# Side-chain swaps in a minibinder against a Leptospira WD40 protein

A tryptophan on a loop, with a phenylalanine close by, is the landmark of this binding site. It belongs to a WD40 repeat domain-containing protein from Leptospira, and the sequence here may cover just one domain. All structures and binding outcomes were computed, and none was checked by experiment.

Target: MISSVEIINRPQSGEYKERIYDNDSAWKSADWSWVKFTNDNYDEWCGHFRGASYGAAISTSRNEILVLTSDCLYLLDTNVGNIIEIMESPQFKSITVSPQGDFILADSYHIQRLGKKLATMESINSPVEMDSIVFKEWVNDNLLIYCEEFTNWTRKLELQLNSKTWEIKILKSV

Starting binder: SSADKIAQLRARLRRADAEMARLRARMEAIAGDEDGDEQYERLQRKLDEARFRKRFAEQLLARVLQ

Co-folded model of the target and the binder:
Amino acid sequence: MISSVEIINRPQSGEYKERIYDNDSAWKSADWSWVKFTNDNYDEWCGHFRGASYGAAISTSRNEILVLTSDCLYLLDTNVGNIIEIMESPQFKSITVSPQGDFILADSYHIQRLGKKLATMESINSPVEMDSIVFKEWVNDNLLIYCEEFTNWTRKLELQLNSKTWEIKILKSV
Amino acid sequence: SSADKIAQLRARLRRADAEMARLRARMEAIAGDEDGDEQYERLQRKLDEARFRKRFAEQLLARVLQ
Repeated sequence: MISSVEIINRPQSGEYKERIYDNDSAWKSADWSWVKFTNDNYDEWCGHFRGASYGAAISTSRNEILVLTSDCLYLLDTNVGNIIEIMESPQFKSITVSPQGDFILADSYHIQRLGKKLATMESINSPVEMDSIVFKEWVNDNLLIYCEEFTNWTRKLELQLNSKTWEIKILKSV
Repeated sequence: SSADKIAQLRARLRRADAEMARLRARMEAIAGDEDGDEQYERLQRKLDEARFRKRFAEQLLARVLQ
């Protein structure tokens, strides 16, 4: 079982056992990403993914891993890291996982909760129209989010998403 | 599976259409405003990106359906 994931810089040759996650995509960037997987027995190995890295997250409650690159969104099992599902050329720029194990994704405008499959995303209501969404840290059940107000891009916002109520509120604006 | 991929792509096309409609409406709302040129150009770039993503999703869907 895989117990943790970490985006890393390109490892030195032979530093890890490597697995290549190359998708036959019509859109192939020159970029690659490296994710270190740590198993329950502390064995470390490296996944090699096409595209610049945007995020990686593990959910023990779902027994699933998400890896987001510029080229693809990969849904993997935690058993051995086999591909369950791939989305080519995703819009998402950020991913995170809640303390409850829910996957949360953002593109420029919307924050979404992943359903059972990559085709099923539930948009989370926001009190403002958002642009340039960036996920920050979790403090308990609250995710800090930075964004701009859509069309009013000089207004920078700090938002809070609660992972139990799924409500977003404005903490402050500049 | 092919069914999952088709569902993903159709959902993406619907979202792209909604995004493009929203962007066009905001561009129309600020067209002719003296102070809106920079905002208009930013919206145009966003529209171009959305149009490109839609076209790419259409190509992927066509490949899956053949």

The 66-residue binder engaged the target through two helices. One group of its side chains gathered around target W153, F150 and Y109, pairing positive charges with nearby acids. Another met the target strand from E85 to E88 and neighboring loops. Each trial made swaps in the current lead, the best binder up to that point, and was compared with it.

## Trial 1: S2R, A11V, E19Y

Swapping S2R, A11V and E19Y into helix 1 brought a large predicted loss. Binder S2 had lacked a steady partner, A11 had grazed target A119, and E19 had rested against target Y109. The variant could not be placed reliably, so the cause remained unclear.

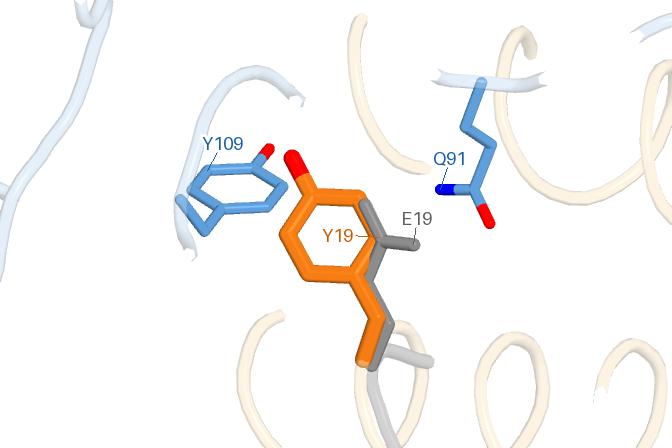
E19Y overlaid on the earlier pose, with the old side chain gray, the new one orange, and target Q91 and Y109 blue. These views use one predicted model apiece and draw its polar contacts as dashes; the discussion ignores those that don't recur across predictions.

## Trial 2: R12Y

R12Y, in helix 1, ranked lower. Arginine had lain against target M87 and hydrogen-bonded to the backbone of target E88 and S89. Tyrosine touched target Q91 instead, suggesting that a rigid ring was a poor substitute for a flexible hydrogen-bond donor.

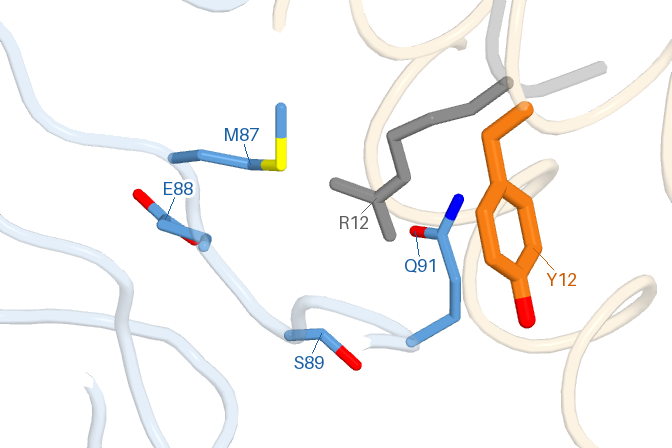
R12Y with target M87, E88, S89 and Q91.

## Trial 3: R22Y, L43I, R63Y

A large predicted loss followed R22Y in helix 1 with L43I and R63Y in helix 2. The arginines had formed salt bridges with target E129 and E88, respectively, and the leucine had contacted target F150 and W153. No dependable pose emerged to distinguish lost charge pairing from disturbed packing.

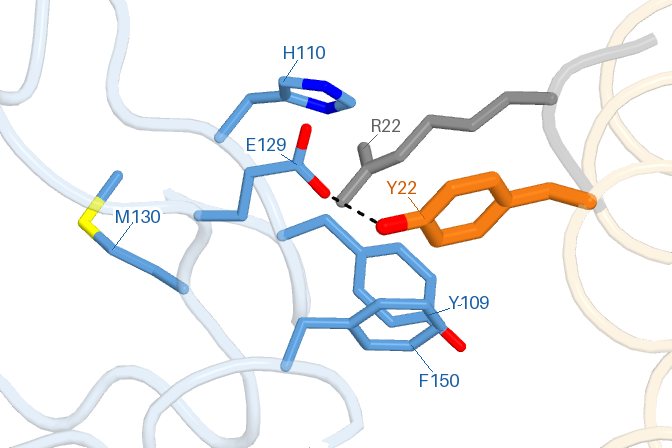
R22Y with target Y109, E129 and F150.

## Trial 4: D4S, Q39F, R63F

Together, D4S, Q39F and R63F ranked lower. Near the binder's two termini, positions 4 and 63 gave up salt bridges to target K117 and E88. On helix 2, F39 still touched target W153 but lacked glutamine's hydrogen bond to the target T151 backbone. Shedding polar contacts without replacements probably hurt.

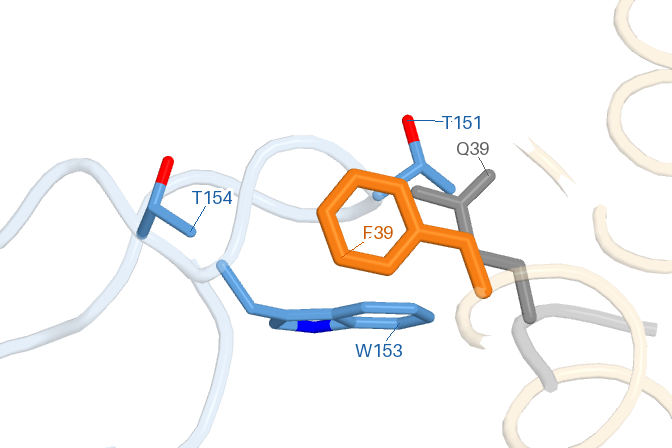
Q39F with target T151 and W153.

## Trial 5: R22M, R26L, L60M

The swaps R22M, R26L and L60M produced a predicted loss. Both new helix 1 side chains kept contact with target F150, but neither could pair with target E129 as the arginines had. Binder M60 touched target E88, as leucine had. Leaving the target's E129 without either partner was a plausible cost.

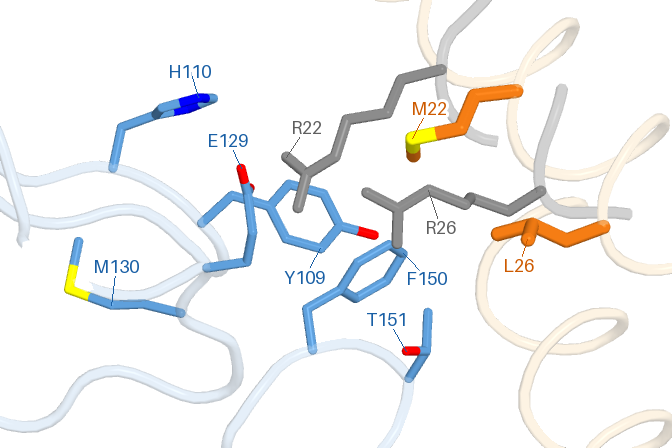
R26L and R22M with target E129, F150 and T151.

## Trial 6: R22W, R26D, K46N

With R22W, R26D and K46N, the design ranked far lower. The swaps removed positive partners for target E129 and D131, and the new aspartate may have repelled the former. No reliable pose was available to confirm this.

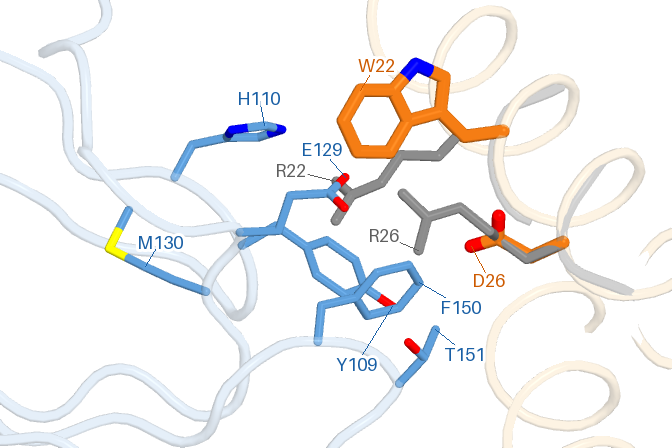
R26D and R22W overlaid on the earlier pose, with target E129, F150 and T151.

## Trial 7: R53Y

R53Y, in helix 2, gave a predicted gain and entered the current lead. Arginine had only brushed target Q91, whereas tyrosine settled against it. The broad ring probably offered this loop a better packing surface, outweighing the lost hydrogen bond between binder Q8 and target E85.

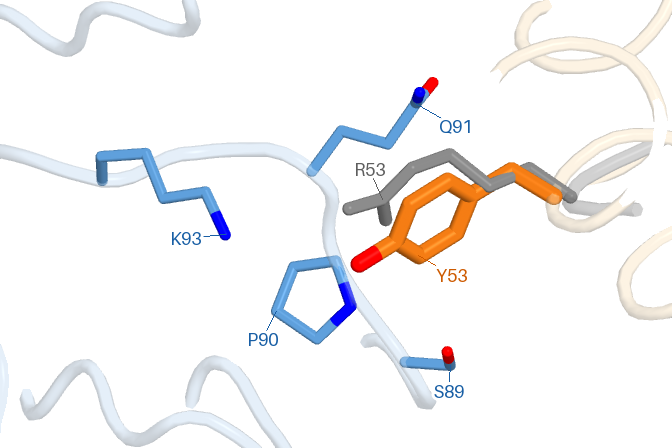
R53Y with target S89, P90 and Q91.

## Trial 8: R22Y, L23A, Y53V

Combining R22Y, L23A and Y53V led to a large predicted loss. Binder R22 had paired with target E129 and joined binder L23 against target F150, while binder Y53 had covered target Q91. Removing a charge and shrinking two side chains may have undermined both patches, though the variant's placement was uncertain.

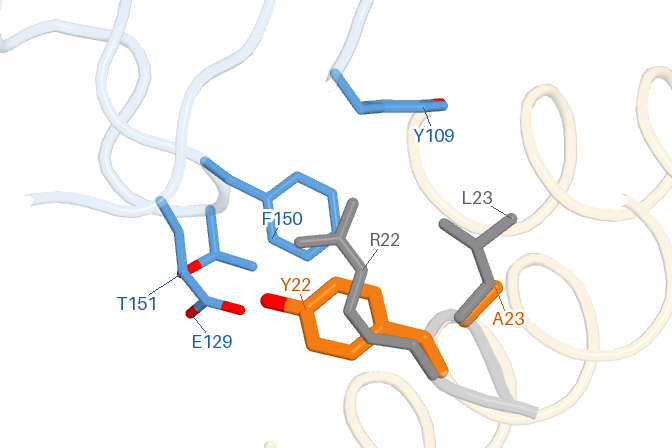
R22Y and L23A overlaid on the earlier pose, with target E129 and F150.

## Trial 9: D4I

On its own, D4I ranked lower. Early in helix 1, aspartate had formed a salt bridge with target K117, which isoleucine scarcely reached. That attraction apparently mattered more than relieving repulsion from nearby target E85.

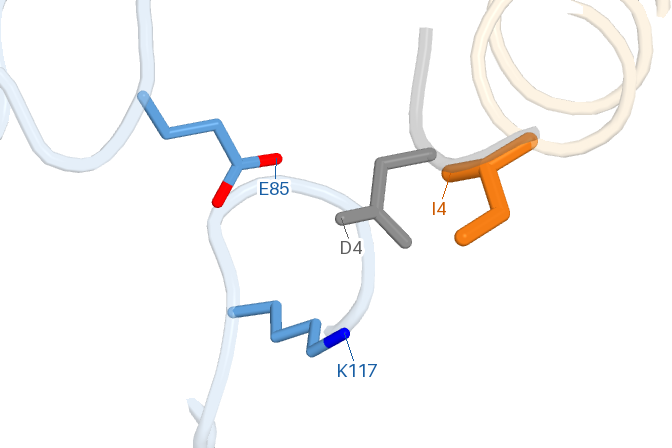
D4I with target E85 and K117.

## Trial 10: D4E, E19Q, Q39M

A predicted loss came from D4E, E19Q and Q39M. Binder E4 preserved the bridge to target K117, and binder Q19 and M39 stayed against target Y109 and W153, respectively. Methionine could not keep the hydrogen bond to the target T151 backbone, but the contacts otherwise explained little.

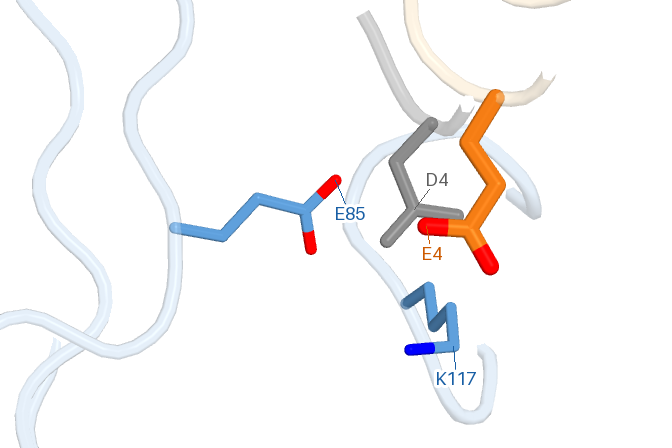
D4E with target E85 and K117.

## Trial 11: D4E, E19Y, K46R

The variant carrying D4E, E19Y and K46R ranked far lower. Binder K46 had lain against target Y109 and W153 while pairing with target D131, and binder E19 had also touched that tyrosine. Bulkier replacements might have crowded the spot, but there was no trustworthy pose to inspect.

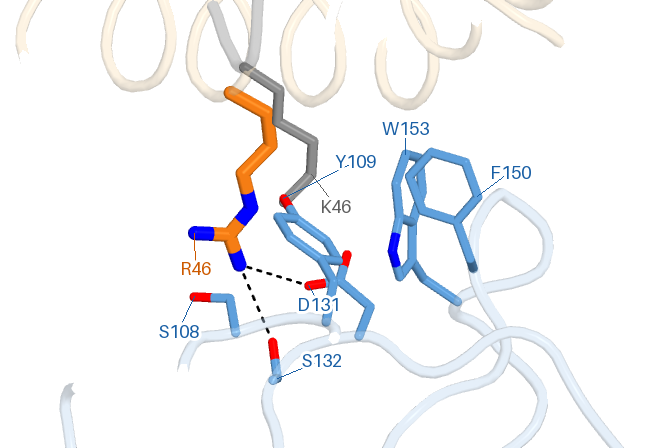
K46R with target Y109, D131 and W153.

## Trial 12: R42N, K46M

R42N and K46M, both in helix 2, caused a large predicted loss. The salt bridges to target E148 and D131 disappeared, and the binder adopted a different pose, its N42 meeting the target S89 backbone and its M46 meeting target P90 and Q91. The original pair may have helped position the helix beside target W153.

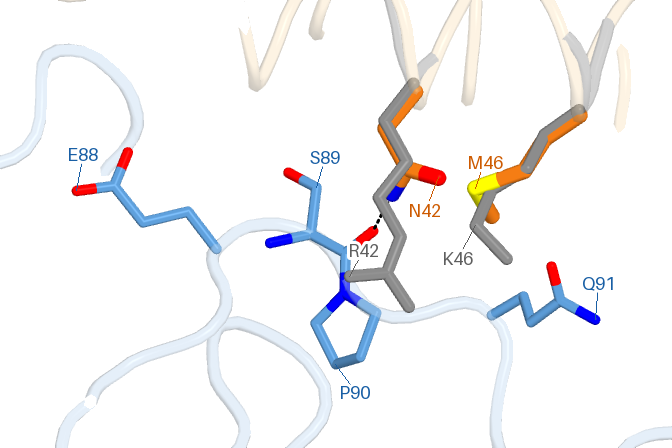
K46M and R42N with target S89, P90 and Q91, the old binder overlaid on the new pose.

## Trial 13: I30F, K46Y

I30F with K46Y ranked higher, and both were carried forward. In helix 1, F30 reached target T151, where isoleucine had made no lasting contact. Binder Y46 traded the salt bridge to target D131 for a hydrogen bond and lay against target Y109 and F150. Either ring could have improved the packing.

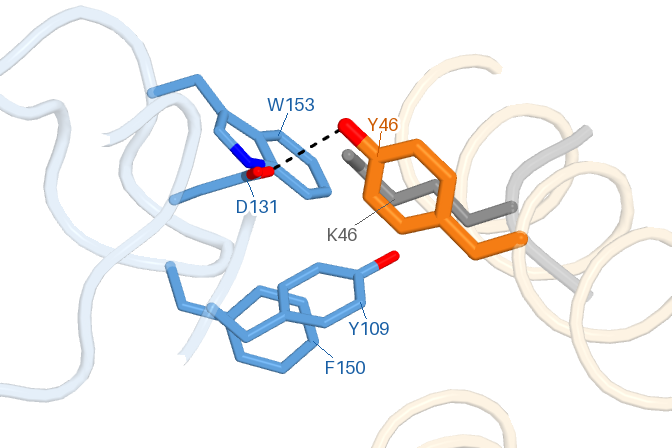
K46Y with target Y109, D131, F150 and W153.

## Trial 14: R12Q, Y46K, A57L

R12Q, Y46K and A57L yielded a predicted gain, and this design became the current lead. Binder Q12 kept arginine's contacts with target M87, E88 and S89, its neutral amide supplying the backbone hydrogen bonds. The restored lysine regained the bridge to target D131 and hydrogen-bonded to target Y109. Binder L57, in helix 2, had no steady partner. Elsewhere, binder K5 paired with target E88, and binder Y53 hydrogen-bonded to the target S89 backbone. No single swap could be credited.

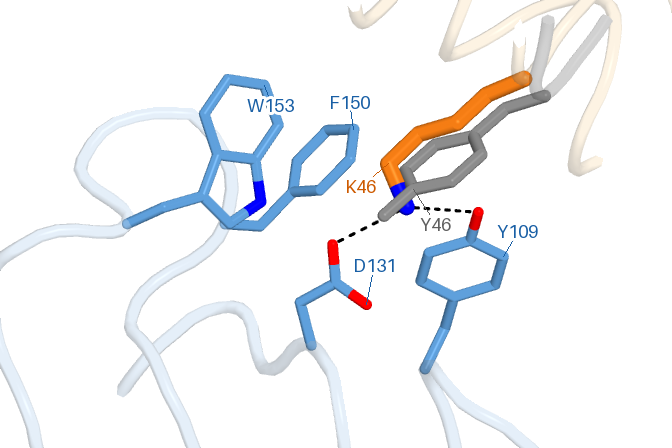
Y46K with target Y109, D131, F150 and W153.

## Trial 15: R42Q

R42Q left the ranking essentially unchanged and was not kept. Glutamine stayed against target W153 without the salt bridge to target E148, suggesting that this charge pair was dispensable while binder K46 remained.

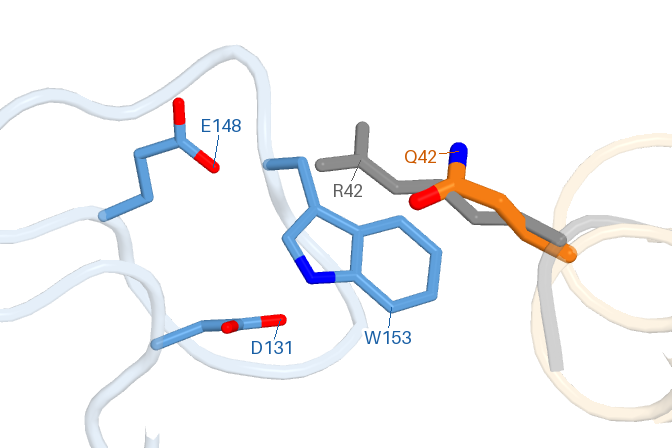
R42Q with target D131, E148 and W153.

## Trial 16: Q12K, E19H

The helix 1 swaps Q12K and E19H ranked far lower. Lysine retained the backbone hydrogen bonds but left target M87, while histidine stayed against target Y109. Binder D4 and Q8 also lost their links to target K117 and E85, respectively. The start of the helix may have loosened, although the contacts only partly explained so large a drop.

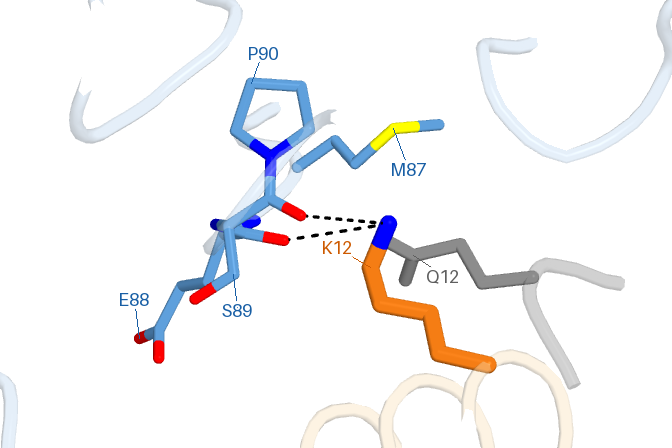
Q12K with target M87, E88 and S89.

## Trial 17: R22M

R22M ranked about level with the current lead, which stayed in place. Methionine gave up the bridge to target E129 but kept contact with target F150 and added target Y109. Packing may have compensated for charge, with binder R26 still available to pair with the acid.

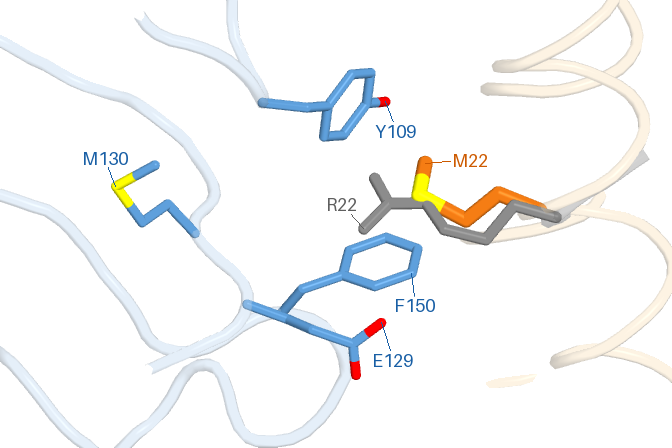
R22M with target Y109, E129 and F150.

## What this target wants from a binder

The best design came from trial 14 and ranked far higher than the start. It carried R12Q, I30F, R53Y and A57L, and its interface was predicted with confidence.

Final binder: SSADKIAQLRAQLRRADAEMARLRARMEAFAGDEDGDEQYERLQRKLDEARFYKRFLEQLLARVLQ

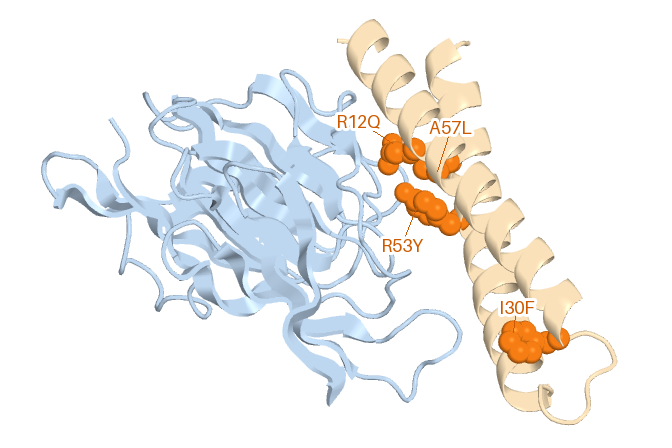
The final complex, with the target pale blue, the binder pale orange, and side chains that differ from the start as orange spheres.

Around target W153, F150 and Y109, the predictions favored nonpolar packing bordered by positive charge. Binder L23 and L43 supplied packing, while binder R26 and K46 each combined it with a salt bridge, to target E129 and D131 respectively. Tyrosine was also workable at binder position 46, introduced alongside the phenylalanine at 30 that reached target T151. Binder positions 22 and 42 each tolerated a flexible neutral side chain that preserved contact with the rings.

Along the target strand and its neighboring loops, the predictions favored an acid at binder position 4 for target K117, a side chain at 12 that both touched target M87 and hydrogen-bonded to the backbone, and tyrosine at 53 against target Q91.

They argued against isoleucine at binder position 4, tyrosine at 12, and removing several salt bridges at once. Every design with an aromatic residue at binder position 19 or 22 also ranked far lower, although those swaps were never tried alone.